# Mutating a nanobody against dTTP/UTP pyrophosphatase

The target was dTTP/UTP pyrophosphatase: MRIVLASASLRRQELLKRLYNRFDIIISNFDEESVKYNGSPEEYVKELSNGKALDVAQTLDDGAIVIAADTIVVHDNNILLKPKDENDAEKMLKSLSGDIHHVYSGVTVVNTYNGKIVNEAVVTEVKFSELKDEEIKRYIKTGEPMDKAGAYGIQGYGGIFVEKINGSYYNVVGLPLNKLKNMLEEVM

The starting nanobody, numbered sequentially along its chain, was: QVQLVEYGGGSVQAGGYLRLSCVASGSLSNVFMLGWYRQAPGKERELVASIKSGGNTIYADSVKGRFTISRDNAKNTVYLQMNSLKPEDTAVYYCAATLKTAGGERYWGQGTQVTVSS

Folding the sequences together gives this model.
Amino acid sequence: MRIVLASASLRRQELLKRLYNRFDIIISNFDEESVKYNGSPEEYVKELSNGKALDVAQTLDDGAIVIAADTIVVHDNNILLKPKDENDAEKMLKSLSGDIHHVYSGVTVVNTYNGKIVNEAVVTEVKFSELKDEEIKRYIKTGEPMDKAGAYGIQGYGGIFVEKINGSYYNVVGLPLNKLKNMLEEVM
Amino acid sequence: QVQLVEYGGGSVQAGGYLRLSCVASGSLSNVFMLGWYRQAPGKERELVASIKSGGNTIYADSVKGRFTISRDNAKNTVYLQMNSLKPEDTAVYYCAATLKTAGGERYWGQGTQVTVSS
Repeated sequence: MRIVLASASLRRQELLKRLYNRFDIIISNFDEESVKYNGSPEEYVKELSNGKALDVAQTLDDGAIVIAADTIVVHDNNILLKPKDENDAEKMLKSLSGDIHHVYSGVTVVNTYNGKIVNEAVVTEVKFSELKDEEIKRYIKTGEPMDKAGAYGIQGYGGIFVEKINGSYYNVVGLPLNKLKNMLEEVM
Repeated sequence: QVQLVEYGGGSVQAGGYLRLSCVASGSLSNVFMLGWYRQAPGKERELVASIKSGGNTIYADSVKGRFTISRDNAKNTVYLQMNSLKPEDTAVYYCAATLKTAGGERYWGQGTQVTVSS
């Protein structure tokens, strides 16, 4: 059975190895700008992951199980995207300091052998400790924030900011493995 | 909403051929794939062939080289050309449409009987 990950994310590729020894990576050409945020983080990430999975699945000549995911950080009802520059990263990290935010991932699994599609969202609550200005500046200098929503990565140096979580750790990294395992069973 | 009606079922002798058609009504703009499924008595419904919106096709191993799925977008019709038929191809054949949204919601036709006698 062919497994395809429709993601360029190295984090998702590493996480998927916990479920499969081998899989193909095919990057989606889905236009993410075509999906508009309507105030529901859950629906937004579900639609994004669905578009990515179907875009890849439609190009395949052989049977496959196609997996896509999309992850956003939400604080004060706002989506925190990848920072535009270091000043933006600093503002984001200061806004998260000492406070709670939520990480939403949408996951879509397409089984082209039987035509089934499963589409779910997962949320994890994340609490940051109070951050000092010097810690924020040191972290930004690592470069780690610049390709990450909310300007941090829990799996890397940004992990020192995370006081606690309620929900899946792997969801915060970018691929909620337990939910994905159940979805893979459901799609069969 | 999509409605699907199958045509072309019937009885043939082994080695024969049939062509099934599935006429869709409603908008197909939100359809991810169209497929033919079959269900023999006492067995689960299985995908026989599918054609995705991009034109790519998938076939069950048991029918590769014998069956061909195609579509005519002008007529909103999907075909299944069934050649070199075998008794084990006997089943009710269903057309289905899988949508791009709504978690892959599927719409089914009522089915058409195909019987292959030895």

All structures were computed, not measured, and each effect came from a score given to a predicted interface.

## Candidate 1: F32->H

In the starting design, the first reference, F32 of the binder's CDR1 rested against L54, A57 and Q58 on a target helix. Histidine here was predicted to diminish binding sharply. No reliable pose emerged, perhaps because a smaller, more polar ring suited this largely nonpolar patch poorly.

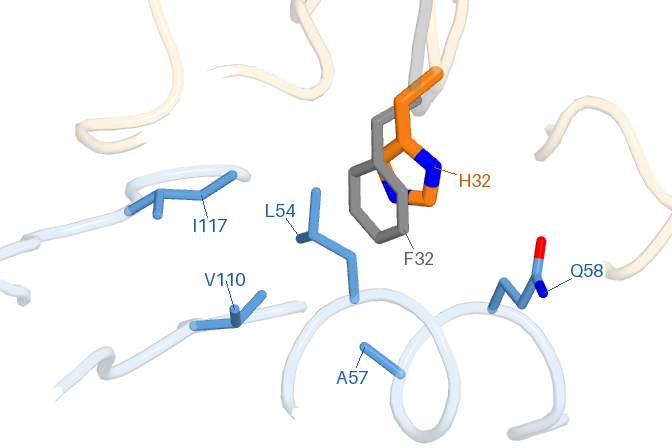
F32->H overlaid on the earlier pose near target L54, A57 and Q58, with the old side chain gray, the new one orange and target residues blue. In every panel, a dashed line is a polar contact in that particular model; the text follows the consensus of the predictions, so the two can differ.

## Candidate 2: F32->M

Methionine replaced the same binder ring beside target L54, A57 and Q58. The candidate was far inferior by the score, and its placement was uncertain. Methionine is nonpolar but flexible, so hydrophobicity alone was apparently not enough.

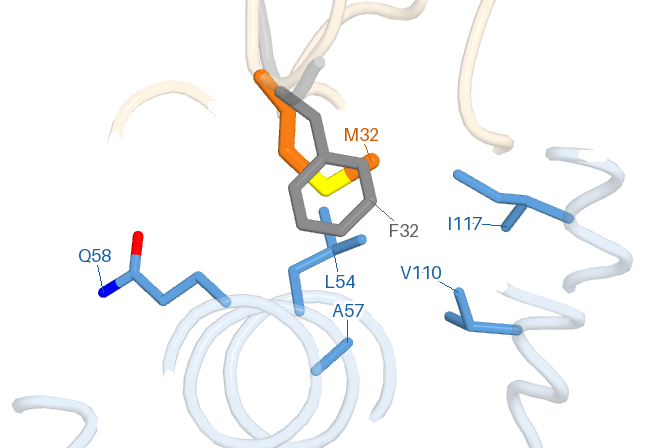
F32->M with target L54, A57, Q58, V110 and I117.

## Candidate 3: K100->L

K100, in the binder's CDR3, lay against target L54 and hydrogen-bonded through its backbone to target N50. Leucine was expected to hurt badly. The complex could not be modelled with confidence. Leucine retains the backbone groups, so the cause may have been its branched shape or the loss of lysine's reach and charge.

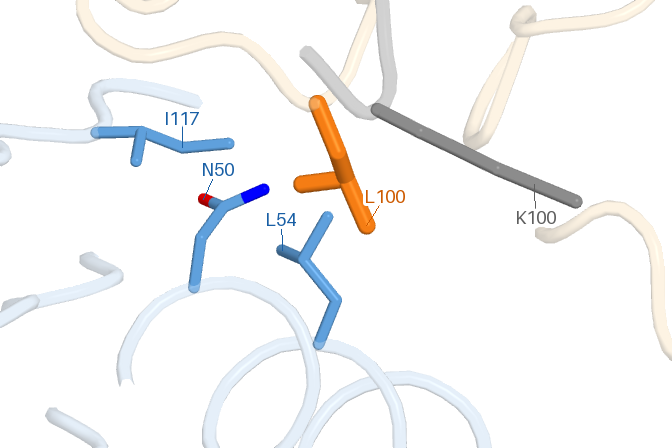
K100->L superimposed on the earlier pose, with target N50, L54 and I117.

## Candidate 4: G54->L

G54 of the binder's CDR2 only grazed target Q58. Substituting leucine left predicted binding about the same, and the reference stayed. The new side chain settled against Q58, suggesting that there was room here but little to gain from filling it.

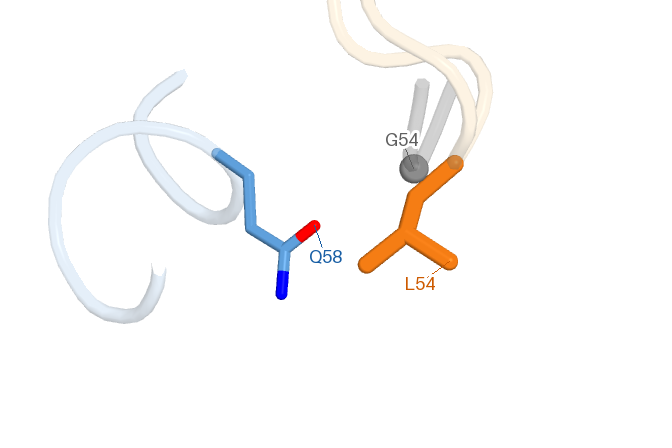
G54->L beside target Q58.

## Candidate 5: T98->S

The binder's CDR3 residue T98 made faint contact with G115 and I117 on a target strand. With serine, the candidate was much inferior by the score. It had no dependable pose. Such light contacts hardly explained the loss, although threonine's methyl group may have helped support the loop.

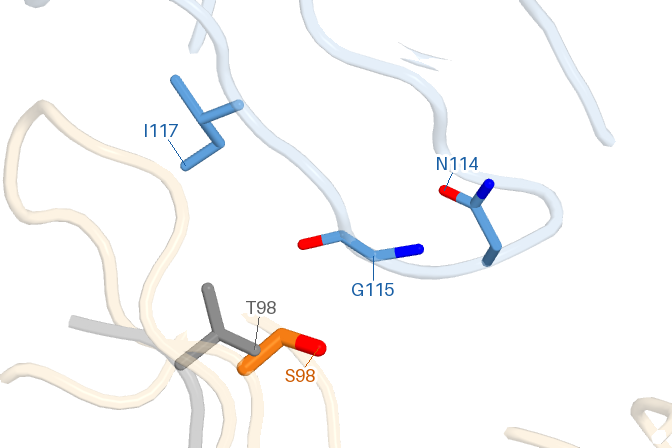
T98->S near target N114, G115 and I117.

## Candidate 6: I58->W

I58, in the binder's CDR2, sat against the target loop residues D62 and T112. Tryptophan was predicted to boost binding, and this candidate became the reference. The new ring lay against target Y113, while the binder's framework residue L47 lost its own contact with that tyrosine. A broad aromatic surface plausibly made the better partner for Y113.

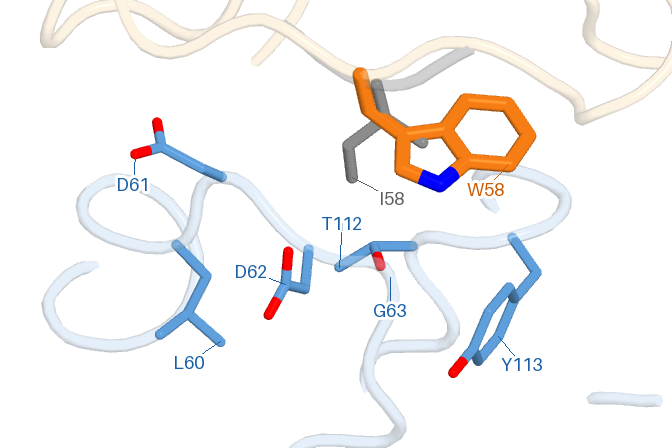
I58->W among target D62, T112 and Y113.

## Candidate 7: F32->L

With W58 now in the binder, its F32 still covered target L54, A57 and Q58. Changing it to leucine was expected to hurt severely. No trustworthy pose was found. Like methionine, leucine kept the nonpolar character, but it probably could not reproduce the fit of a flat ring.

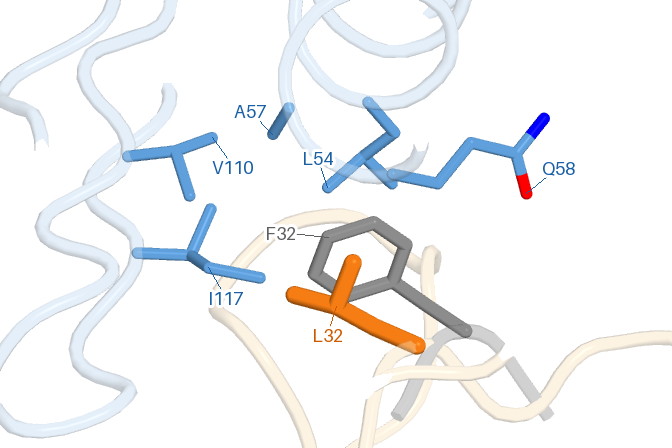
F32->L facing target L54, A57 and Q58.

## Candidate 8: G104->K

G104 of the binder's CDR3 brushed target I117. Lysine there was predicted to diminish binding greatly, even though it packed against target I117 and V118. The added contacts did not account for the result. Glycine can adopt backbone angles that other residues resist, and the loop may have needed that freedom.

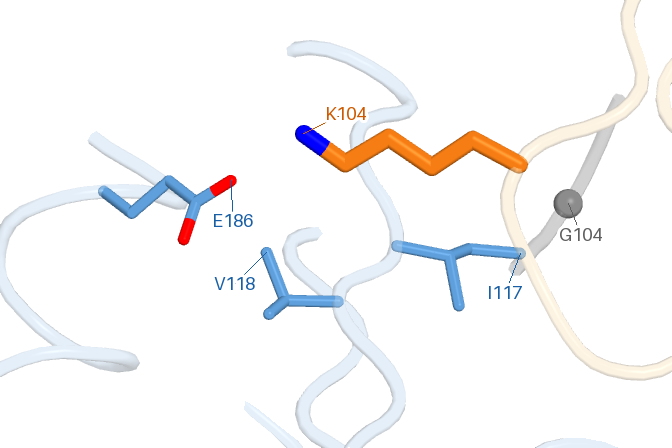
G104->K with target I117, V118 and E186.

## Candidate 9: F32->S

Serine took the place of binder F32 and its contacts with target L54, A57 and Q58. By the score, this was far inferior to the reference. The pose was unresolved, and a small polar side chain would likely have left the helix patch uncovered.

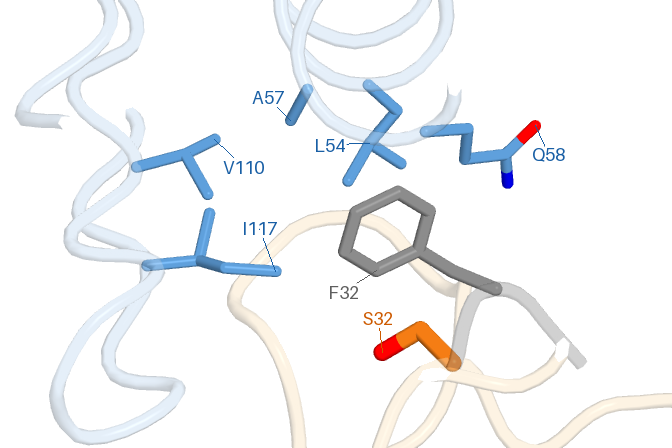
F32->S near target L54, A57 and Q58.

## Candidate 10: G54->E

Binder G54, at the edge of target Q58, was changed to glutamate. The mutation was expected neither to help nor to hurt appreciably, and it was not kept. Glutamate leaned on Q58 as leucine had. With charged and nonpolar side chains faring alike, the position seemed tolerant.

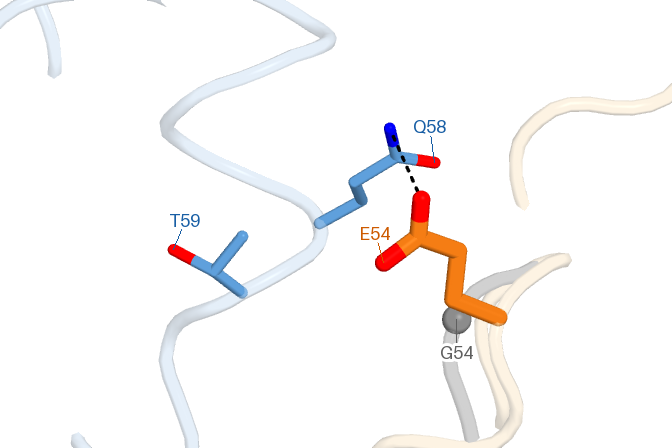
G54->E alongside target Q58 and T59.

## Candidate 11: G103->L

The binder's G103, in CDR3, lightly touched target N50, I117 and N119, between the helix and the strand. A leucine was predicted to diminish binding steeply. The binder could not be placed reliably, possibly because the bulky side chain crowded this space or distorted the loop.

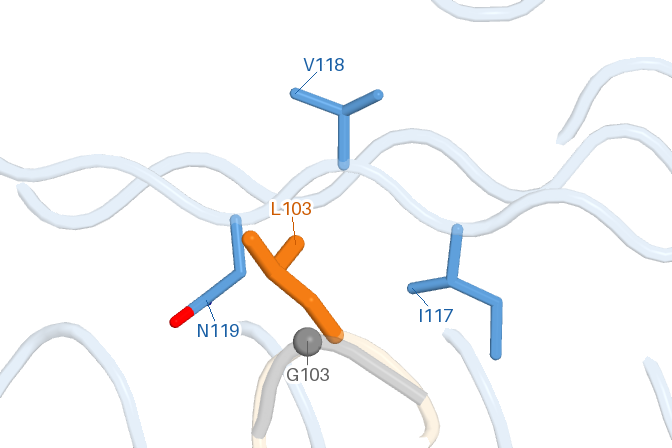
G103->L laid over the earlier pose, with target I117, V118 and N119.

## Candidate 12: N56->G

N56 of the binder's CDR2 formed a hydrogen bond with target D61. The glycine candidate was superior by the score and became the reference, carrying W58 with it.

Binder G56 and G54 both gained backbone-to-backbone hydrogen bonds with target Q58. Elsewhere, binder F32 picked up target I117, and binder M33 regained contact with target G115. Removing the side chain probably let CDR2 settle closer to the end of the helix, which outweighed the lost bond.

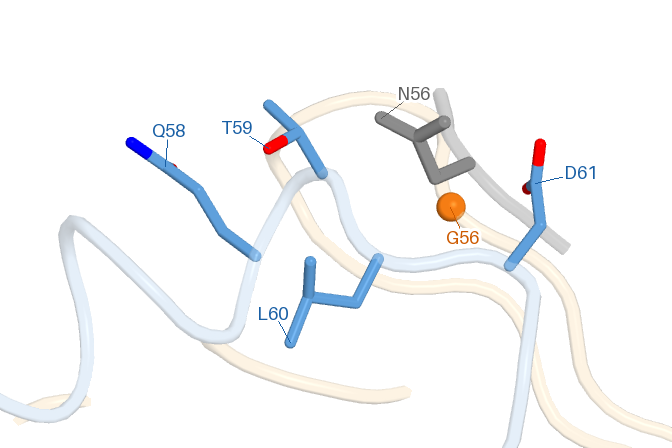
N56->G next to target Q58, T59, L60 and D61.

## Candidate 13: F32->V

In this reference, binder F32 reached target V110 and I117 on the strands as well as L54, A57 and Q58 on the helix. Valine was expected to hurt considerably. It yielded no credible pose, presumably being too short to span the site. As with the other replacements, the size and shape of the phenyl ring appeared hard to imitate.

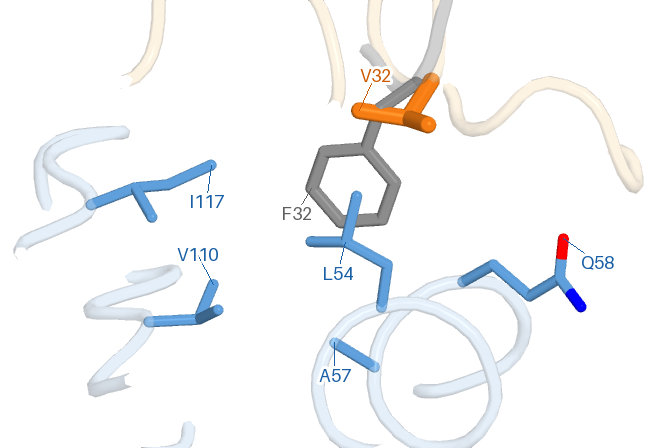
F32->V overlaid on the earlier pose, with target L54, A57, Q58, V110 and I117.

## Candidate 14: T101->Q

T101 in the binder's CDR3 had only marginal contact with target N50. Glutamine made the design far inferior by the score. It too just skimmed N50, but the neighboring binder residue A102 switched from target N50 to N119. That shift hinted at an unfavorable rearrangement of the loop, perhaps from losing threonine's branched side chain.

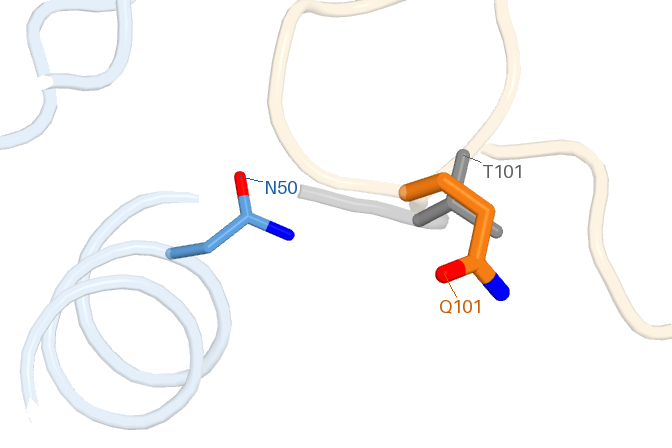
T101->Q near target N50.

## Candidate 15: A102->P

The binder's A102, in CDR3, rested on target N50. Proline was predicted to boost binding and joined W58 and G56 in a new reference. It kept the N50 contact and added target E47 on the helix and N119 on the strand. Its compact ring likely filled the space between them while stiffening the loop in a suitable shape.

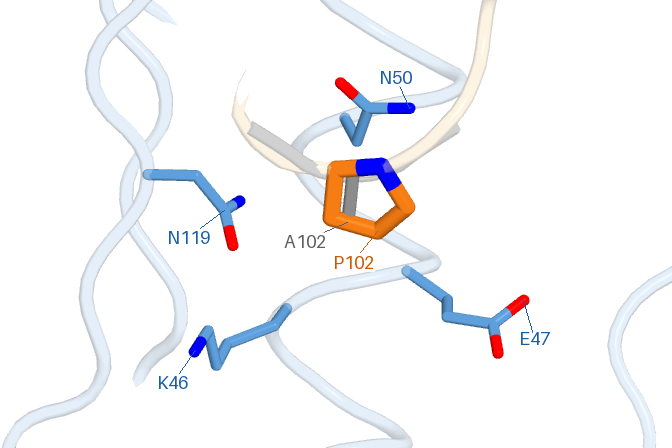
A102->P amid target K46, E47, N50 and N119.

## Candidate 16: S53->R

S53 of the binder's CDR2 hydrogen-bonded to target Q58. Arginine was expected to hurt substantially, so the reference stood. R53 made only glancing contact with Q58, and binder G55 lost its backbone bond to that residue. Binder F32 also came off target V110, and binder K100 off target L54. The long side chain seemed to disturb the seating of all three CDRs.

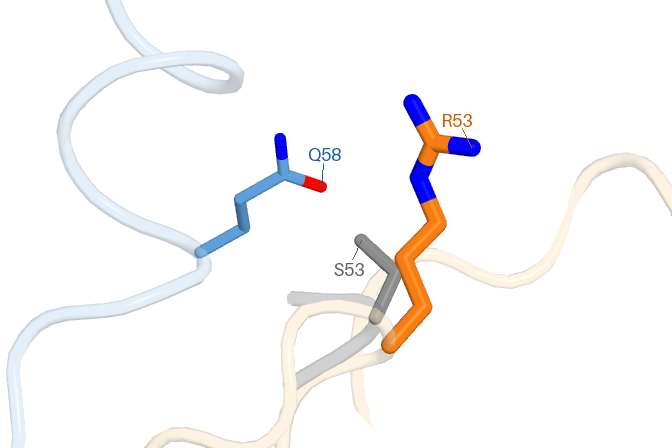
S53->R beside target Q58.

## The final design

The best design was candidate 15, which combined I58->W, N56->G and A102->P. It was far superior to the start by the score, and its interface was predicted with confidence.

Its sequence was: QVQLVEYGGGSVQAGGYLRLSCVASGSLSNVFMLGWYRQAPGKERELVASIKSGGGTWYADSVKGRFTISRDNAKNTVYLQMNSLKPEDTAVYYCAATLKTPGGERYWGQGTQVTVSS

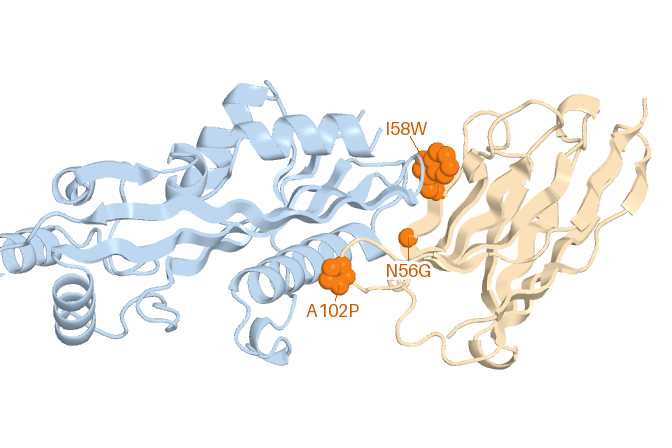
The final complex, with the target pale blue, the binder pale orange and side chains that differ from the start as orange spheres.

## What the target wanted from a binder

The predictions favored phenylalanine at binder position 32, covering target L54, A57, Q58, V110 and I117. Histidine, methionine, leucine, serine and valine all fared much worse.

In CDR2, they favored small residues around target Q58, with serine at 53 and glycine at 56. Binder S53 and the backbones of G54, G55 and G56 all hydrogen-bonded to that glutamine, although position 54 had tolerated larger residues before N56->G. Tryptophan was preferred at binder position 58, against target D62 and Y113. Binder K52 and T57 added hydrogen bonds to target L60 and D61, but neither was varied.

In CDR3, the predictions favored lysine at 100, against target N50 and L54, and proline at 102, against target E47, N50 and N119. They also favored keeping the binder's threonines at 98 and 101 and its glycines at 103 and 104, however light their contacts looked. The changes to avoid were replacing the binder's F32 ring, putting a long side chain at 53, and adding bulk at the CDR3 glycines.